Substitutions in a minibinder against a Bauldia stress responsive A/B barrel domain

The starting design was an 89-residue minibinder, modelled against the helices and neighbouring strands of the stress responsive A/B barrel domain from Bauldia. All structures and effects on binding described here came from computation, not experiment.

Target sequence: MHTHTVFFWLKDDVDESGSEAFWKGLDLLTREPHVRDRRIGKPAATSRDVVDSTYACAIVLRFDDLSDHDAYQVSDEHQAFLDACLGMISRVQVYDVAETD

Starting design: QSEREAALRAEARRAAMAVMKTPRFMDAYKSLIASDDETARGSMEGIRGYSATYTLVKDDSYPGDVANARVTVERDGRVHTFDFTVADI

Computed backbone of the complex, before any changes:
């Protein structure tokens, strides 16, 4: 299993309707057929020194392997997401996790 | 004829997408992102019956390890070029 976790920060000029469009974009993106399991969310209401809650949206995507992740990355769904949403993003942080079993 | 041309372009686009799904292309993208280079180029044959060339160019104006890919495919003297965005998102 390959887990692809992405945190998104949005540009300051993105208003509520832009945020709504971004959220809808993530929903469509994460339905890409290679995605085995998806979680989409916002920062939880938690506050500790080690908690970074400055992001706007997060996705956690599981793939059977890295090959399936790579196919997702070049899929029509992924291209459509970039076309619609890339311009709203100010920062991205990715964590890729190889599951040990 | 315009339906025929649209069908040929659609098949060419599927071939261009197939180029991007190859390990060779993905390795080129990953290597470009990890390097100080601004561009990478490559070619391959036999992709859905097409020959192909591609150029990757970093786009530092966007977050997410963005590169713009220009993929040109050729078959039977017909040439099609497509532009894609590649990002680690």
């Amino acid at each position: 299993m390959h887990t692809h976790t992405v945190f998104f920060w949005l540009k300051d000029d993105v208003d509520e309707s832009g945020s709504e469009a971004f959220w809808k974009g993530l929903d469509l993106l994460t339905r890409e057929p290679h995605v085995r399991d998806r979680r989409i969310g916002k920062p939880a209401a938690t506050s500790r020194d080690v908690v970074d809650s400055t992001y706007a949206c997060a996705i956690v995507l599981r793939f059977d392997d890295l090959s399936d992740h790579d196919a997702y990355q070049v899929s029509d769904e992924h291209q459509a997401f970039l076309d619609a949403c890339l311009g709203m993003i100010s920062r991205v942080q990715v964590y890729d996790v190889a599951e040990t079993d | 004829q315009s339906e025929r041309e649209a069908a040929l372009r659609a098949e060419a686009r599927r071939a261009a997408m197939a180029v991007m799904k190859t390990p060779r292309f993905m390795d080129a993208y990953k290597s470009l992102i990890a390097s100080d280079d601004e561009t990478a180029r490559g070619s391959m044959e036999g992709i859905r019956g097409y020959s192909a060339t591609y150029t990757l160019v970093k786009d530092d104006s966007y977050p997410g390890d963005v590169a713009n890919a220009r993929v040109t495919v050729e078959r039977d003297g017909r040439v099609h070029t497509f532009d894609f965005t590649v990002a680690d998102i």

The binder's first two helices lay along target residues D70 to D76. Its loop carrying Y62, P63 and V66 covered the target's L86 to V92 region, and its fourth strand ran past target Q79 and L82, leading to a tail that reached target F8 and F81.

Round 1 combined K30R and D88I. Binder K30, in the second helix, had formed a salt bridge with target D70, while D88, in the tail, lay near the similarly charged target D96. By the model's reckoning, the variant was a far weaker binder than the starting design. R30 kept the bridge and I88 rested against target Q73, but the tail's backbone hydrogen bonds shifted, perhaps outweighing any relief from charge repulsion.

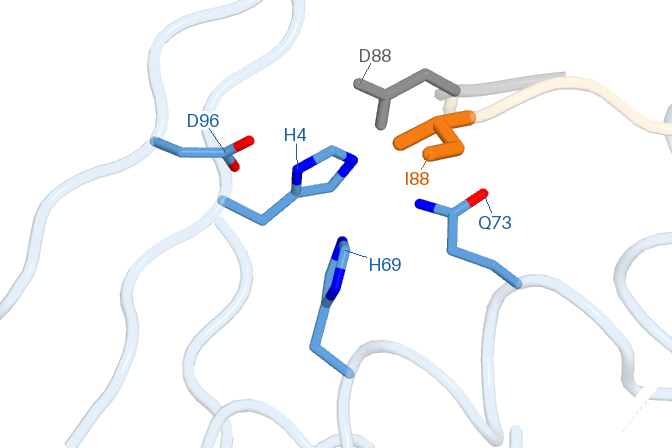
D88I, with the old side chain gray, the new one orange, and target H4, H69, Q73 and D96 blue. Dashes in these pictures mark polar contacts in a single prediction; some don't hold up in repeat predictions, and the text doesn't count them.

Round 2 made M17R and M26L, in the first and second helices, where the methionines had touched target S75 and D70 respectively. Together they improved predicted binding, and the variant became the running best. R17 formed a salt bridge with target D76, hydrogen-bonded to the backbone of V74 and S75, and lay against Q79. L26 met target D70 and V74, while binder K21 gained a bridge to D76 and R13 lost its own. The arginine's polar network plausibly helped, though neither substitution was tried alone.

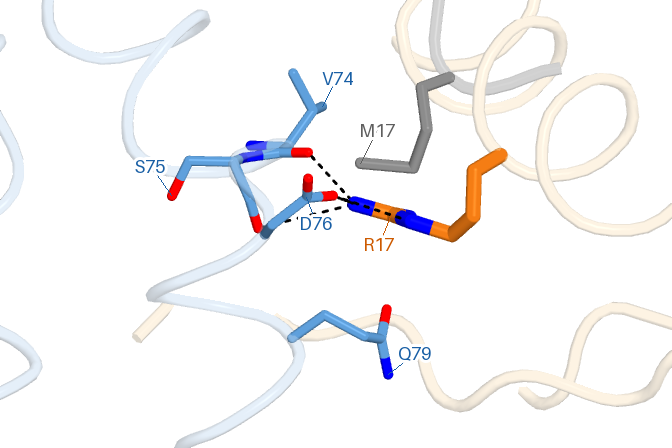
M17R beside target V74, S75, D76 and Q79.

Round 3 tried Y62L, at a loop tyrosine resting on target L86. Incorporating it left expected affinity about the same, and the tyrosine was retained. The leucine only grazed L86, suggesting that close packing here contributed little.

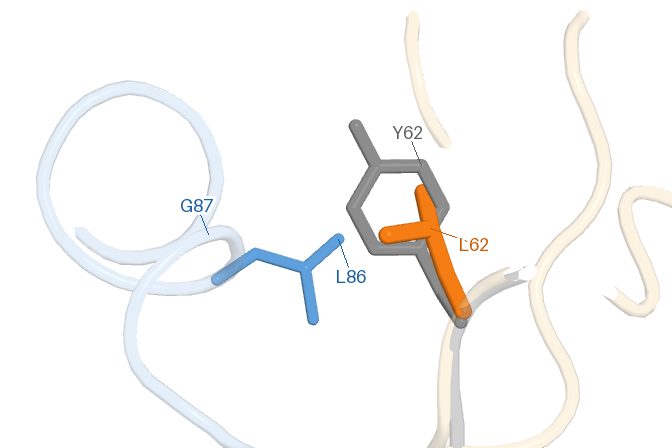
Y62L beside target L86 and G87.

Round 4 paired F84N with I89N. Binder F84, in the fourth strand, had leaned on target Q79, and the binder's terminal I89 had touched target F8, with backbone hydrogen bonds to H4 and Y72. The model rated this variant a weaker binder than the running best. N84 had no lasting contact, while N89 sat against target F8 and F81. Lost packing and a polar amide among aromatic rings were both plausible costs.

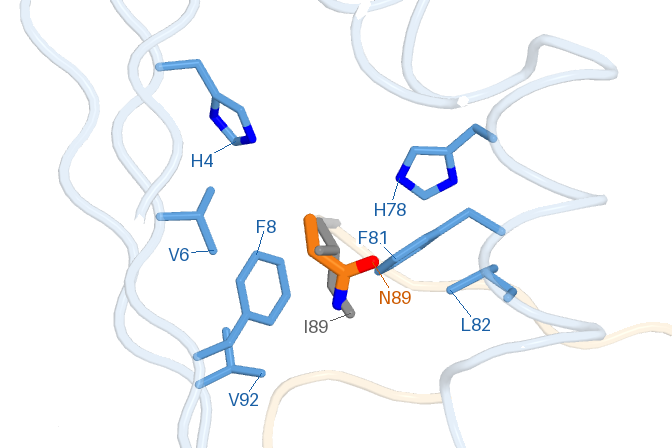
I89N among target residues including F8, H78, F81 and L82.

Round 5 put L26G and K30E into the second helix, where L26 had covered target D70 and V74 and K30 had paired with D70. In this binder, the substitutions impaired predicted binding. G26 lost contact, and E30 placed a negative charge beside target D70. Repulsion, lost packing and glycine's tendency to loosen helices could each have contributed.

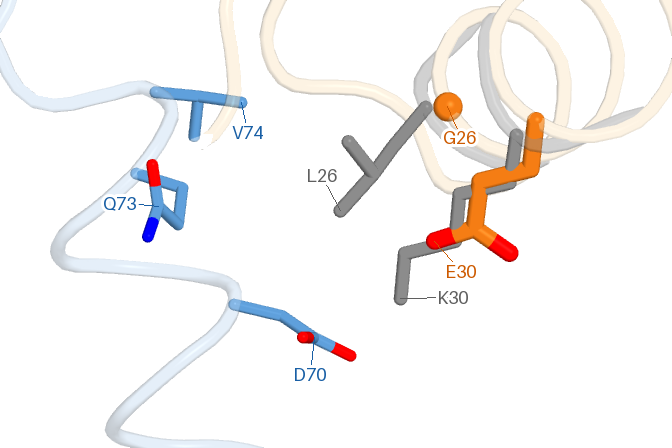
L26G and K30E beside target D70, Q73 and V74.

Round 6 tested R17K, at the arginine engaging target V74, S75, D76 and Q79. Incorporating it sharply reduced computed affinity. Lysine preserved the D76 salt bridge but lost the hydrogen bonds to the target backbone and the Q79 contact. Positive charge alone appeared insufficient, probably because arginine's broad guanidinium group can reach several acceptors at once.

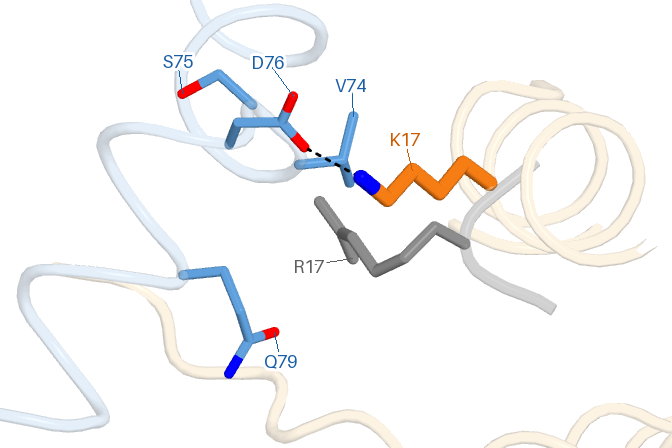
R17K beside target V74, S75, D76 and Q79.

Round 7 combined Y62H and F84A, replacing rings that had touched target L86 and Q79 respectively. The variant was modelled as a weaker binder than the running best. H62 still met L86, but A84 scarcely reached Q79, and binder R17 lost its hydrogen bond to target S75. Since position 62 had tolerated leucine, removal of the phenylalanine seemed the likelier cause, though it was not isolated.

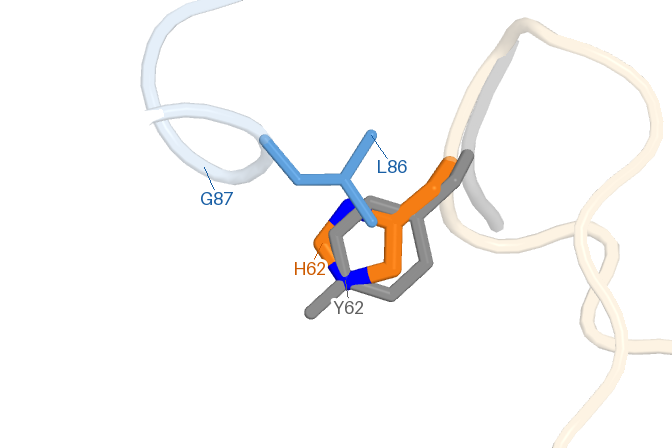
Y62H beside target L86 and G87.

Round 8 made A87L in the tail, where alanine had touched target L82 and formed a backbone hydrogen bond to Q73. When introduced, it greatly impaired predicted binding. L87 still touched L82, but the bond to Q73 passed to binder I89. The larger side chain may have pushed the tail out of a favorable position.

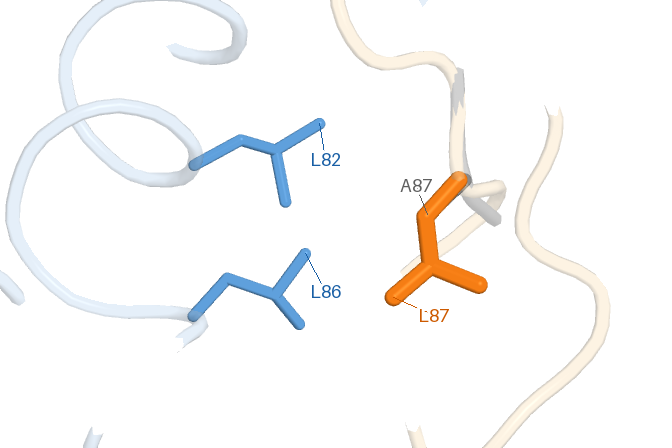
A87L beside target L82 and L86.

Round 9 joined P63Q with A87M. The loop proline had lain across target I89, S90 and R91, and the alanine had engaged target Q73 and L82. Incorporating both cut expected affinity steeply. Q63 made backbone hydrogen bonds with target S90 and V92, and M87 touched L82 and V92, but binder V66 came away from target L86. Bulk at position 87 may again have been costly, as may the loss of proline's rigidity.

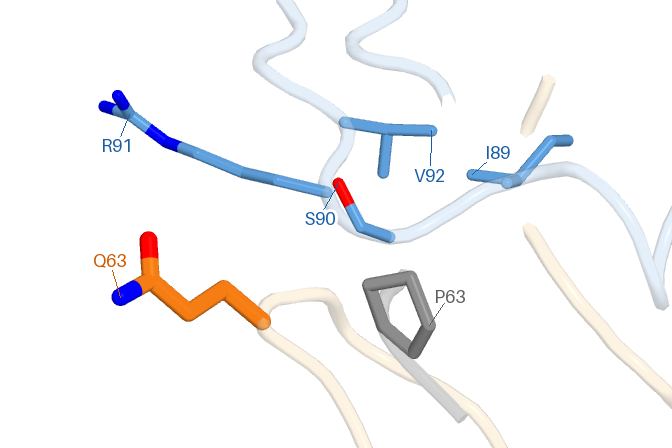
P63Q beside target I89, S90, R91 and V92.

Round 10 introduced F84Y and D88N. Binder F84 had rested on target Q79, and D88 on target Q73, near D96. By the model's estimate, the variant bound more weakly than the running best. Y84 kept its contact, while N88 only brushed target H4, H69, Q73 and V94. Binder R17 also lost touch with Q79, and K21 its bridge to target D76, so the cost may have extended beyond the substituted sites.

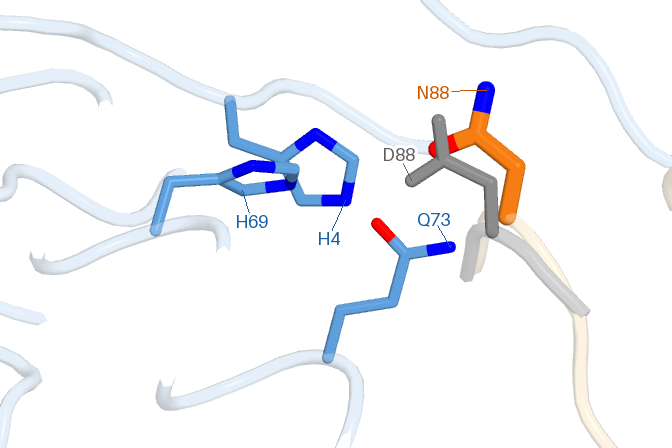
D88N beside target H4, H69 and Q73.

Round 11 paired L26A with D88N, at residues that had touched target D70 and V74, and target Q73, respectively. Together they severely impaired modelled binding. A26 made no stable contact, and N88 only skimmed target Q73 and V94. The first-helix contacts lost in round 10 disappeared again, as did binder A87's hydrogen bond to Q73. Every variant replacing D88 had fared worse, hinting that the aspartate was useful despite target D96, although it was never changed alone.

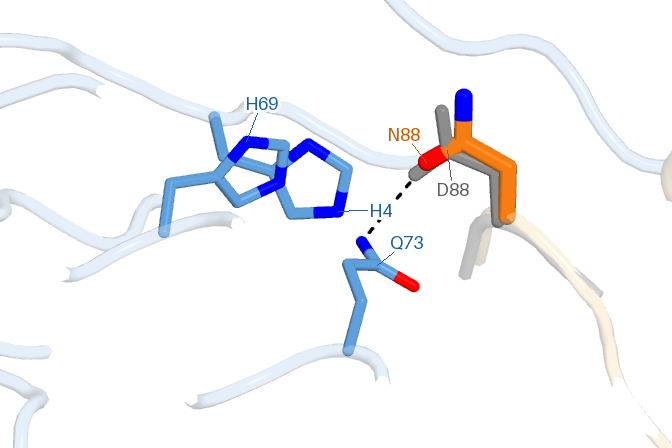
D88N with target H4, H69 and Q73.

Round 12 combined K30R and I89F. The lysine had bridged to target D70, and the isoleucine had touched target F8, with backbone bonds to H4 and Y72. Incorporating the pair boosted predicted affinity, and both were carried forward. R30 kept the bridge, while F89 nestled among target F8, F81, L82, L86, I89 and V92, its backbone bonding to Q73 and H78. Fuller occupation of this hydrophobic pocket was a likely explanation, but the arginine's share could not be separated.

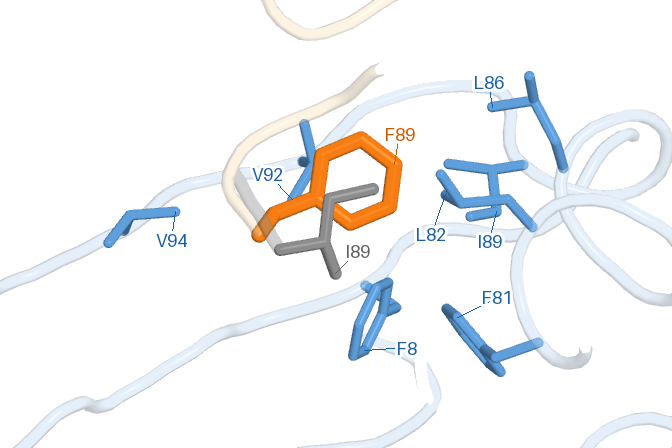
I89F among target F8, F81, L82, L86, I89, V92 and V94.

Round 13 made P63V and D83Y. Binder P63 had covered target I89, S90 and R91, whereas binder D83, in the fourth strand, had no persistent target contact. The model judged the variant a weaker binder than the running best. V63 touched the same residues, Y83 remained unengaged, and binder Y62 gained contact with target G87. These contacts did not explain the decline.

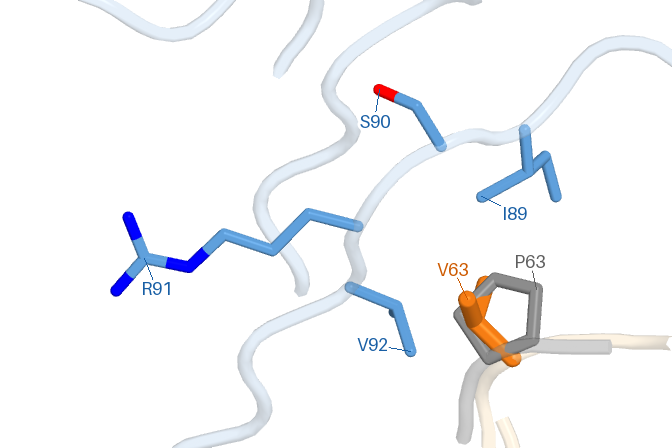
P63V beside target I89, S90, R91 and V92.

Round 14 paired Y62W with F89N, replacing the tyrosine on target L86 and the phenylalanine in the pocket. In this binder, they greatly impaired computed binding. W62 touched target L86 and G87, but N89 packed against only F8 and F81, and binder R17 and K21 lost some of their contacts. As in round 4, asparagine seemed poorly suited to the nonpolar pocket, though tryptophan might also have contributed.

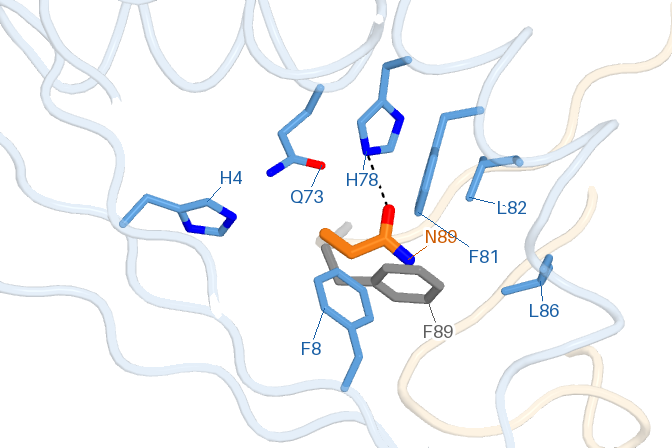
F89N among target residues including F8, Q73, F81 and L82.

Round 15 tested R17H, at the arginine spanning target V74 to D76 and Q79. Incorporating it reduced expected affinity by a wide margin. Histidine made only a hydrogen bond to D76. Shorter and mostly uncharged, it presumably could not reproduce arginine's combination of charge and reach.

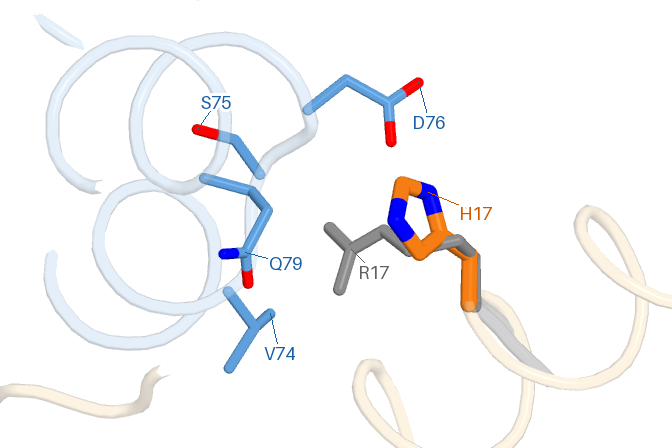
R17H beside target V74, S75, D76 and Q79.

Round 16 made T85Y in the fourth strand, where threonine had formed a backbone hydrogen bond to target Q79. By the model's reckoning, the variant was a stronger binder than the running best, and it was kept. Y85 preserved that bond and lay against target L82 and L86, probably covering hydrophobic helix surface that threonine had left exposed.

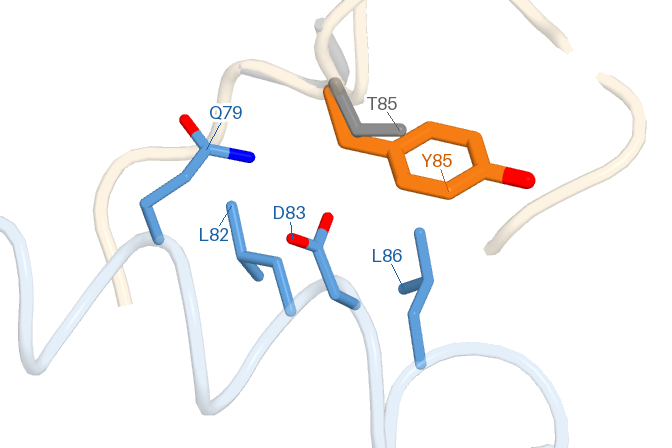
T85Y beside target Q79, L82, D83 and L86.

The best design overall carried M17R, M26L, K30R, T85Y and I89F. It was predicted to bind far better than the starting design, with a confidently modelled interface.

Final design: QSEREAALRAEARRAARAVMKTPRFLDAYRSLIASDDETARGSMEGIRGYSATYTLVKDDSYPGDVANARVTVERDGRVHTFDFYVADF

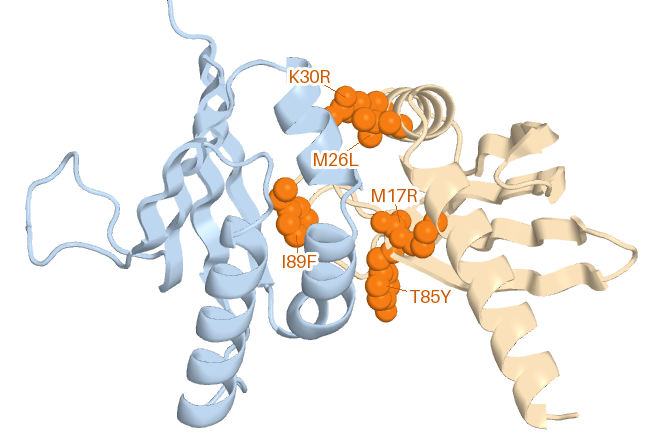
The final complex, with the target pale blue, the binder pale orange, and side chains that differ from the start as orange spheres.

Against this target, the predictions favored polar contacts around its D70 and D76, together with aromatic packing around its L82. Binder position 17 called for arginine, which engaged both target D76 and the adjacent backbone. Leucine at 26 and a positive residue at 30 suited the surface around target D70 and V74. Tyrosine at 85 covered target L82 and L86, and phenylalanine at 89 occupied the pocket lined by target V6, F8, F81 and V92. The evidence was clearest at positions 17, 85 and 87, which were changed singly.

The predictions also favored keeping a small alanine at binder position 87 and, less certainly, retaining P63, F84 and D88, while position 62 tolerated leucine. They argued against lysine or histidine at 17 and bulky residues at 87. On the evidence of paired substitutions, they also disfavored very small residues at 26, an acid at 30 and asparagine at 89.